The starting design is a 120-residue nanobody, modelled against a dinitrogenase iron-molybdenum cofactor biosynthesis domain-containing protein from Candidatus Methanomassiliicoccus intestinalis.

Target: MKLCVSAEDPELESLVAEEFGHADYFIIYDSETREWNAYPNEATISAEGSGIMAAEQVVKLGPEVVLTGFVGPHGKKILEDAGIKLVFDEDGTVRSSIDRWLKKQ

Starting design: QVKLQQSGGGLVQPGGSLRLSCAASESISGLYIWGWYRQAPGNQRELVATIFSGGSTFYADSVKGRFTISRDNAKNTVYLQMNNLEPGDTAVYYCNLLLILGIGNAEDYWGQGTQVTVSS

The two are predicted to dock like this:
């Protein structure tokens, strides 16, 4: 399963970013291989429309689930239209958020 | 494979109007997002406006009330009507089409870009 976590820094020990559209990085984690990559959020440099731009970037990365604090209405619509599961109110480290969610599956 | 062909643009005086067009080479159906982006020299590309397959729109605050995004589904074309143009609107404008086909199955297409120059 491919997971996406909004993150403040490009590492699994990084904190989960509270606001999806303003995250500095997206960490893509494969739960089967335990391989992962960090992708700079292309939207964080844009003054406006960051939720839309971030969601479009994440849709192209192709995760099945997004773990984040919250996401704005336009970003939420894009991610949901793509069939991506949204998990809100995540905090702590990226690793701890992933582990917590996987234990519930 | 979808190709996007842009038209319109050019040189106008402040306060003038332009209409940009972007036509897809194939019929577009299902879930999608049309977008207009712009990039001035030395800046990163920024989102200007979007229109979703359901008809809802988004506008950057810098263009609200002056620009209007619209589409003609029969012509597979998106438009940007640009009124009351300002020197700060000078940029290369790009149309974008994101097709949402499912998880891990999204297609992203870009037009070739068109220059808009507002004389100052």
């Amino acid at each position: 399963m491919k997971l996406c976590v909004s993150a403040e820094d490009p590492e699994l020990e990084s904190l989960v970013a509270e606001e999806f559209g303003h995250a500095d990085y997206f960490i893509i984690y494969d739960s089967e291989t335990r391989e992962w990559n960090a992708y700079p959020n292309e939207a964080t440099i844009s003054a406006e429309g960051s939720g839309i731009m971030a969601a479009e970037q994440v849709v192209k990365l192709g995760p099945e689930v997004v773990l984040t604090g919250f996401v704005g209405p336009h970003g939420k619509k894009i991610l949901e239209d793509a069939g991506i599961k949204l998990v809100f109110d995540e905090d702590g480290t990226v690793r701890s958020s992933i582990d917590r969610w996987l234990k519930k599956q | 494979q979808v190709k996007l062909q842009q038209s319109g643009g050019g040189l106008v005086q402040p306060g003038g109007s332009l209409r940009l067009s972007c036509a897809a080479s194939e019929s577009i159906s299902g879930l999608y997002i049309w977008g207009w982006y712009r990039q001035a020299p030395g800046n990163q590309r920024e989102l200007v406006a979007t229109i979703f397959s359901g008809g809802s729109t988004f506008y950057a605050d810098s263009v609200k009330g002056r620009f209007t995004i619209s589409r003609d589904n029969a012509k597979n074309t998106v438009y940007l009507q640009m009124n009351n143009l300002e020197p700060g609107d000078t940029a290369v404008y790009y149309c974008n089409l994101l097709l949402i086909l499912g998880i891990g199955n999204a297609e992203d297409y870009w037009g070739q870009g068109t220059q808009v120059t507002v004389s100052s």

Residues are numbered sequentially along each chain, not by an antibody scheme. Every structure and binding effect here, however plausible, is computed rather than measured.

The nanobody lies across a largely helical face. Its Leu31 and Ile33, in CDR1, meet the target's Asp81 and Ile78, while Phe52 and Phe58 in CDR2 cover the surface around the target's Ile52, His74 and Lys77. Framework residues Tyr37 and Leu47 rest on the target's Met53. In CDR3, Leu98 and Asp108 meet the target's Lys60, and Ile100 and Ile103 reach its Ala82 and Gly83.

Each variant is built on the best design so far, called the reference, and compared with it.

## Position 103

Mutating isoleucine 103 to aspartate gives a variant that ranks far lower. In the reference, Ile103 lies against the target's Glu64 and Gly83, but the variant cannot be placed with confidence. Aspartate removes nonpolar surface and would put a negative charge near a glutamate, and either could be responsible.

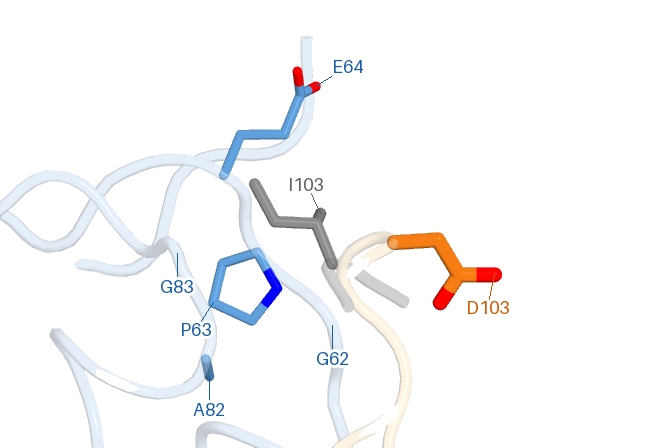
Isoleucine 103 (gray) to aspartate (orange), overlaid on the reference pose, with target residues including Glu64 and Gly83 in blue. In every panel, a dashed line is a polar contact in that particular model; the discussion ignores those that don't recur across predictions.

## Positions 31 and 58

With leucine 31 to lysine and phenylalanine 58 to tyrosine, the design ranks higher and becomes the reference. Lys31 keeps leucine's contact with the target's Asp81 and adds a salt bridge to it. Tyr58 still covers the target's Gly49, Ile52 and His74, and now hydrogen-bonds to the Gly49 backbone. The binder's Asp61 loses its packing against the target's Glu48.

Both mutations add a polar interaction while preserving the existing fit. That plausibly explains the gain, though neither can be credited alone.

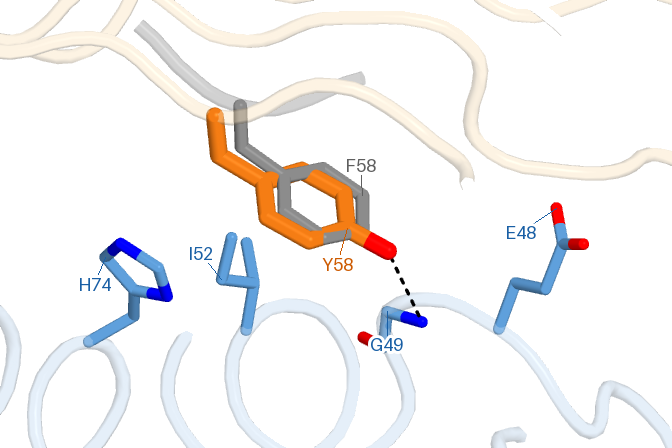
Phenylalanine 58 to tyrosine, beside the target's Gly49, Ile52 and His74.

## Position 52

Changing phenylalanine 52 to methionine makes the design rank much lower. The ring sits against the target's His74, Lys77 and Ile78, whereas methionine finds no lasting contact. The pose shifts, and the binder loses its Tyr37 and Leu47 contacts with the target's Met53 and its Ile100 contact with the target's Asp81. A flexible chain apparently cannot replace the broad, rigid ring.

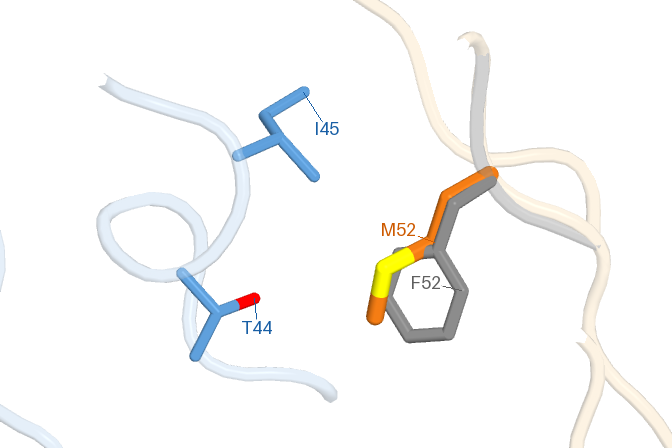
Phenylalanine 52 to methionine, with the old binder overlaid on the new pose and the target's Thr44 and Ile45 drawn.

## Positions 56 and 57

A variant combining serine 56 to asparagine and threonine 57 to arginine ranks about the same, so the reference stays. Before and after, position 56 only grazes the target's Lys77, and position 57 its His74. These side chains seem too peripheral for the added size or charge to matter.

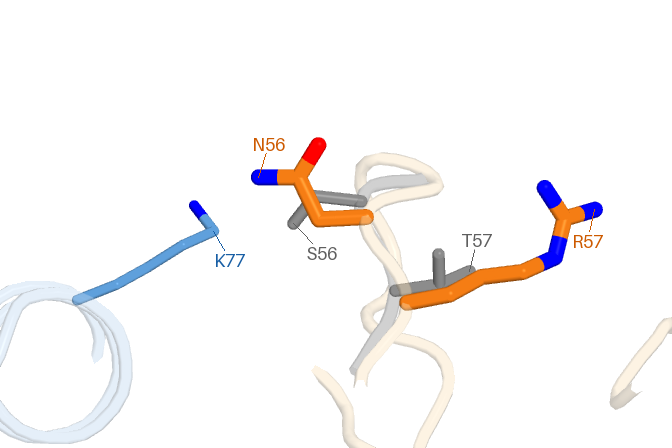
Serine 56 to asparagine and threonine 57 to arginine, with the target's Lys77.

## Positions 100 and 104

Isoleucine 100 to phenylalanine, together with glycine 104 to asparagine, ranks far lower. In the reference, Ile100 rests on the target's Asp81 and Ala82, and Gly104 brushes its Gly62. The variant has no reliable pose. The ring may be too bulky, or CDR3 may need glycine's backbone freedom, but the effects cannot be separated.

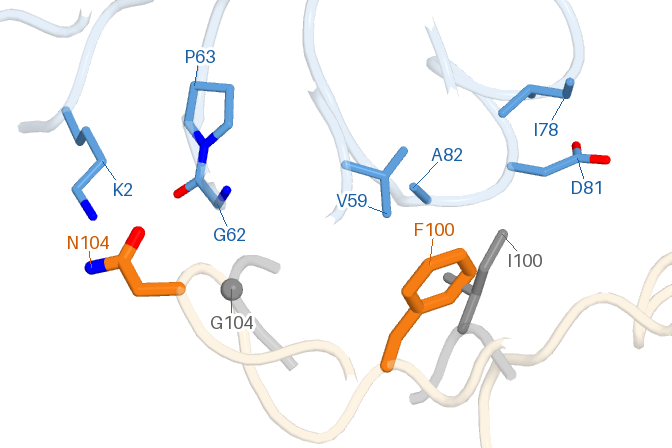
Isoleucine 100 to phenylalanine and glycine 104 to asparagine, with the target's Gly62, Asp81 and Ala82.

## Positions 58 and 102

Pairing tyrosine 58 to histidine with glycine 102 to aspartate leaves the design ranking far lower, and its position on the target is uncertain. Histidine is shorter than tyrosine and may not reproduce its packing or its hydrogen bond to the target's Gly49. Aspartate adds charge where glycine just skims the target's Ala82. Either could do the damage.

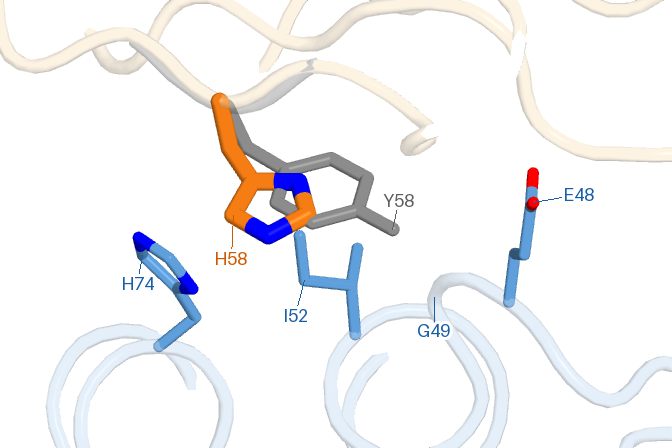
Tyrosine 58 to histidine, overlaid on the reference pose near the target's Gly49, Ile52 and His74.

## Positions 54 and 103

The variant carrying glycine 54 to serine and isoleucine 103 to serine ranks much lower. Ser54 makes slight contact with the target's Lys77, where glycine has no steady partner. Ser103 gives up isoleucine's contacts with the target's Glu64 and Gly83 and merely brushes its Ala82. Given the aspartate result at 103, losing isoleucine is the likelier cause.

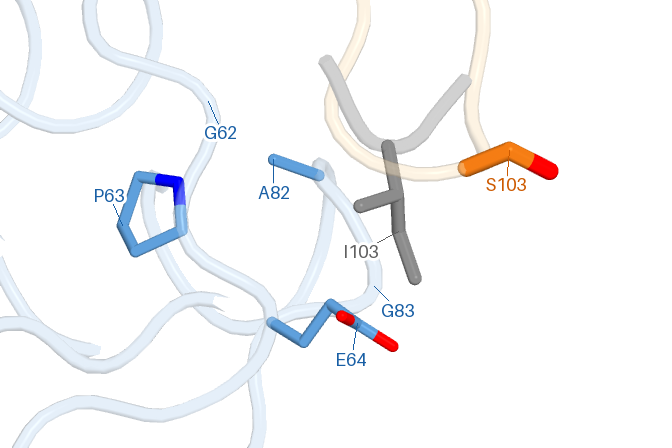
Isoleucine 103 to serine, with the target's Glu64, Ala82 and Gly83.

## Position 50

On changing threonine 50 to tryptophan, the design ranks far lower. Threonine makes only glancing contact with the target's Ile52, and with tryptophan no dependable pose emerges. A light contact need not mean spare room, and the large indole probably crowds the interface.

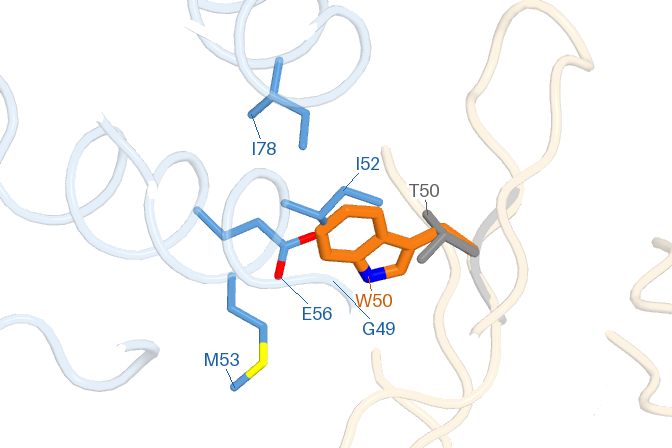
Threonine 50 to tryptophan, overlaid on the reference pose by the target's Ile52, Met53 and Glu56.

## Position 58

Tyrosine 58 to threonine ranks much lower. Threonine still touches the target's Ile52 and His74, but both the contact and the hydrogen bond with its Gly49 disappear. The binder's Phe52 also loses the target's His74. This suggests that tyrosine supplies reach and helps seat the other CDR2 ring.

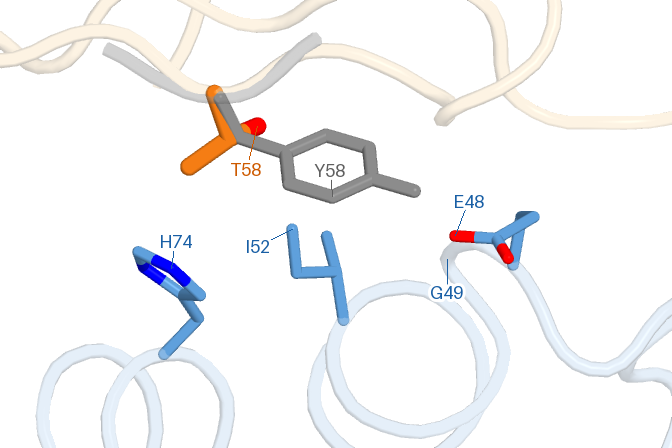
Tyrosine 58 to threonine, with the target's Gly49, Ile52 and His74.

## Position 54

Mutating glycine 54 to aspartate yields a variant that ranks higher and takes over as the reference. Where glycine has no stable contact, aspartate forms a salt bridge with the target's Lys77. The binder's Asp61 also settles back against the target's Glu48. The likely benefit is a new charge pair from a previously unengaged position.

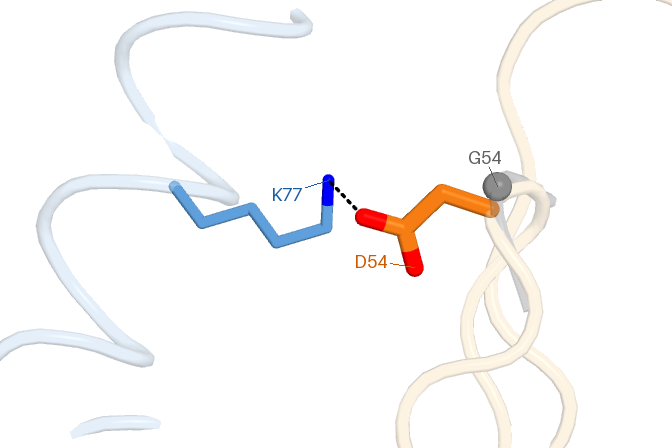
Glycine 54 to aspartate, beside the target's Lys77.

## Positions 50 and 52

With threonine 50 to alanine and phenylalanine 52 to serine, the variant ranks far lower. Phe52 in this reference spans the target's Ile52, His74, Lys77 and Ile78, while serine scarcely reaches Lys77. Ala50 loses threonine's faint contact, and the binder's Ile33 parts from the target's Glu56. The missing ring is the main suspect, in line with the methionine result, though alanine may contribute.

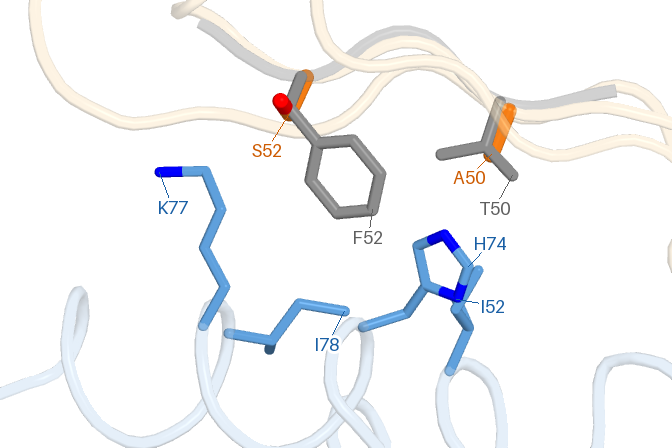
Phenylalanine 52 to serine and threonine 50 to alanine, with the target's Ile52, His74, Lys77 and Ile78.

## Positions 98 and 108

Leucine 98 to phenylalanine plus aspartate 108 to tyrosine ranks roughly level with the reference and is not kept. Phe98 retains leucine's contacts with the target's Glu56 and Lys60 and adds its Val59. Tyr108 still lies against that lysine but cannot form aspartate's salt bridge, and the binder's Tyr37 loses its hydrogen bond to the target's Glu56. Extra packing may offset the lost polar interactions.

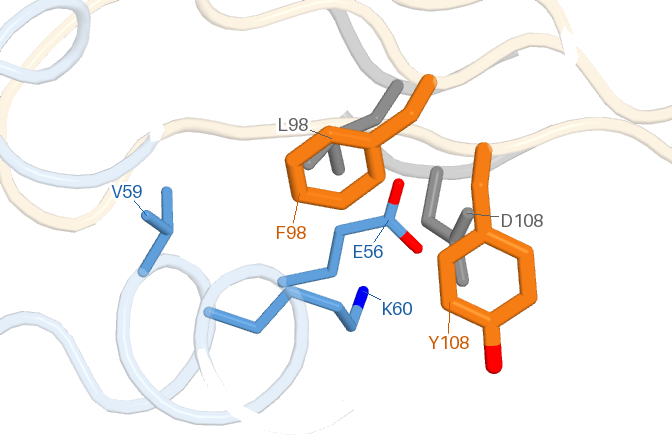
Leucine 98 to phenylalanine and aspartate 108 to tyrosine, with the target's Glu56, Val59 and Lys60.

## Position 54 again

The design ranks lower with aspartate 54 to asparagine. Asparagine stays against the target's Lys77 without the salt bridge, and the binder's Ile33 loses contact with the target's Glu56. Because the two side chains are nearly the same shape, the comparison points to the negative charge as the useful feature.

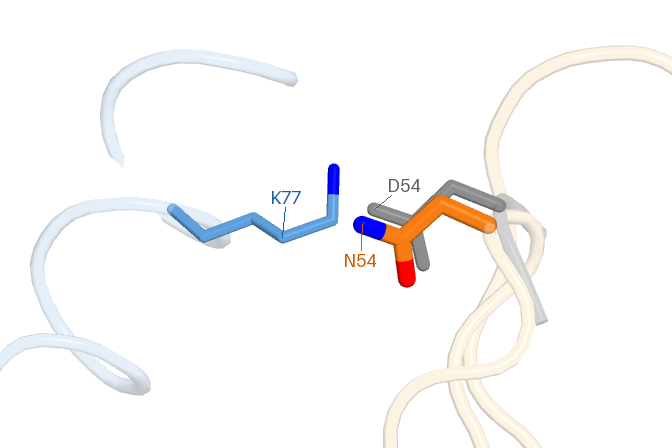
Aspartate 54 to asparagine, beside the target's Lys77.

## Position 33

Changing isoleucine 33 to leucine leaves the rank essentially unchanged, and the reference stands. Both isomers contact the target's Glu56 and Ile78, so their branching seems unimportant here. The binder's Ile103 gains a backbone-to-backbone hydrogen bond with the target's Ala82 and a contact with its Ile84. The contacts do not explain why these additions bring no gain.

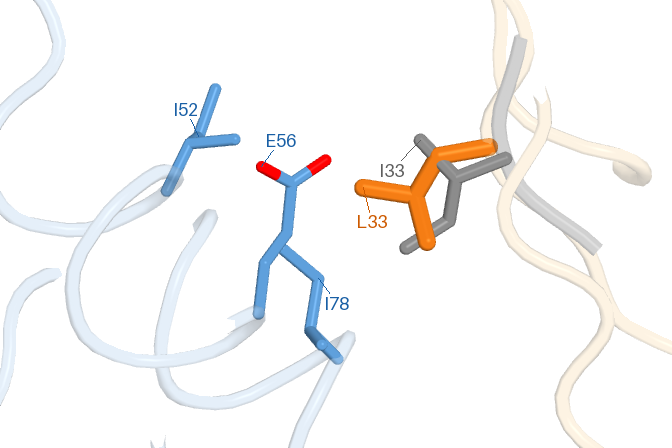
Isoleucine 33 to leucine, with the target's Ile52, Glu56 and Ile78.

## Position 50 again

Threonine 50 to phenylalanine ranks much lower. The ring turns a glancing contact with the target's Ile52 into a full one, but the binder's Ile33 and Leu47 lose the target's Glu56 and Met53, respectively. As with tryptophan, bulk here probably disturbs the surrounding fit.

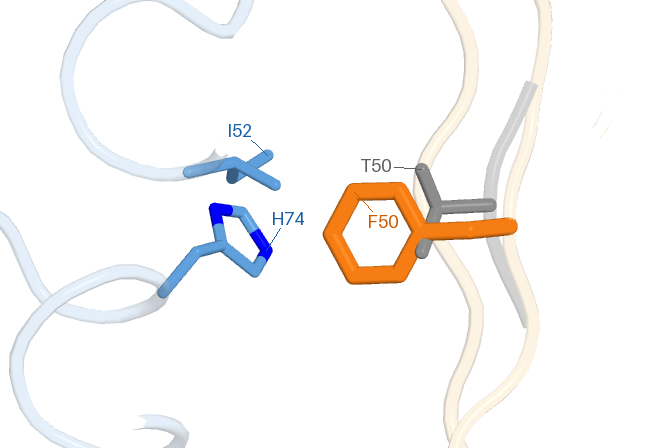
Threonine 50 to phenylalanine, with the target's Ile52 and His74.

## Positions 58 and 103

Combining tyrosine 58 to threonine with isoleucine 103 to phenylalanine gives a variant that ranks lower. Thr58 again keeps the target's Ile52 and His74 but loses its Gly49. Phe103 leaves the target's Glu64 and Gly83 and only skims its Ala82. Elsewhere, the binder's Thr50 gains packing against the target's Ile52, while Asp61 loses packing against the target's Glu48.

The drop is smaller than for Thr58 alone, but the reference now includes Asp54, so this does not show that Phe103 helps.

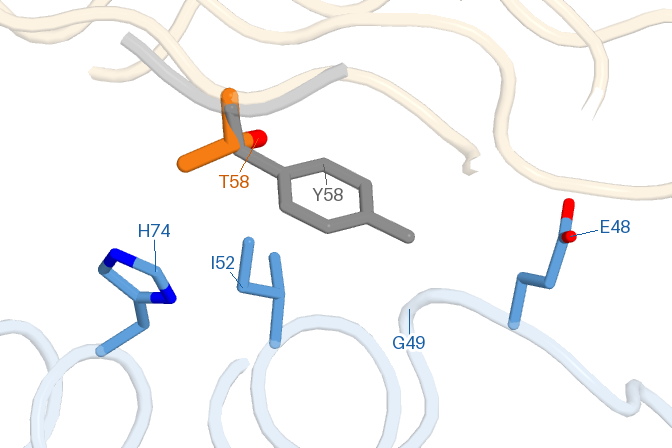
Tyrosine 58 to threonine, near the target's Glu48, Gly49, Ile52 and His74.

## What the target wants

The best design carries leucine 31 to lysine, glycine 54 to aspartate and phenylalanine 58 to tyrosine. It ranks far higher than the start, and its interface is predicted with confidence.

Final design: QVKLQQSGGGLVQPGGSLRLSCAASESISGKYIWGWYRQAPGNQRELVATIFSDGSTYYADSVKGRFTISRDNAKNTVYLQMNNLEPGDTAVYYCNLLLILGIGNAEDYWGQGTQVTVSS

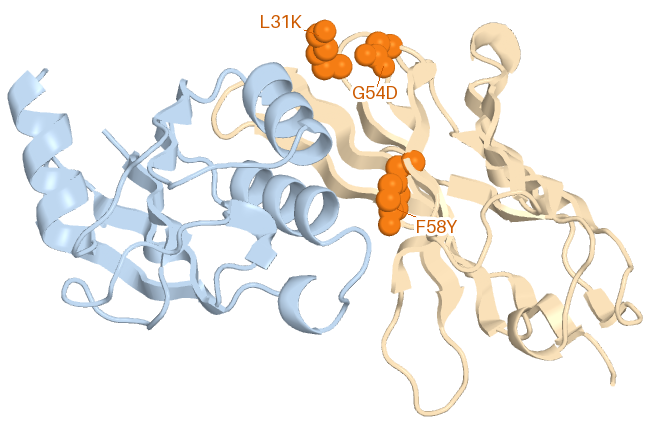
The final complex, with the target in pale blue, the binder in pale orange and its mutated Lys31, Asp54 and Tyr58 side chains as orange spheres.

The predictions favor an aromatic pair in CDR2: Phe52 spread over the target's helices, and Tyr58 reaching the backbone of the target's Gly49. Around them, they favor complementary charges. The clearest case is Asp54 opposite the target's Lys77, while Lys31 opposite the target's Asp81 is supported only jointly with Tyr58.

In CDR3, they favor nonpolar isoleucine at 103 and, less certainly, keeping Ile100 and the glycines at 102 and 104. The binder's Tyr37 and Leu47 cover the target's Met53 but are untested. There is some freedom at binder position 33 and in the pairs 56 with 57 and 98 with 108.

The changes they disfavor are removing the ring at 52 or 58, neutralizing the charge at 54, putting a small polar or acidic residue at 103, and replacing the compact Thr50 with a bulky aromatic.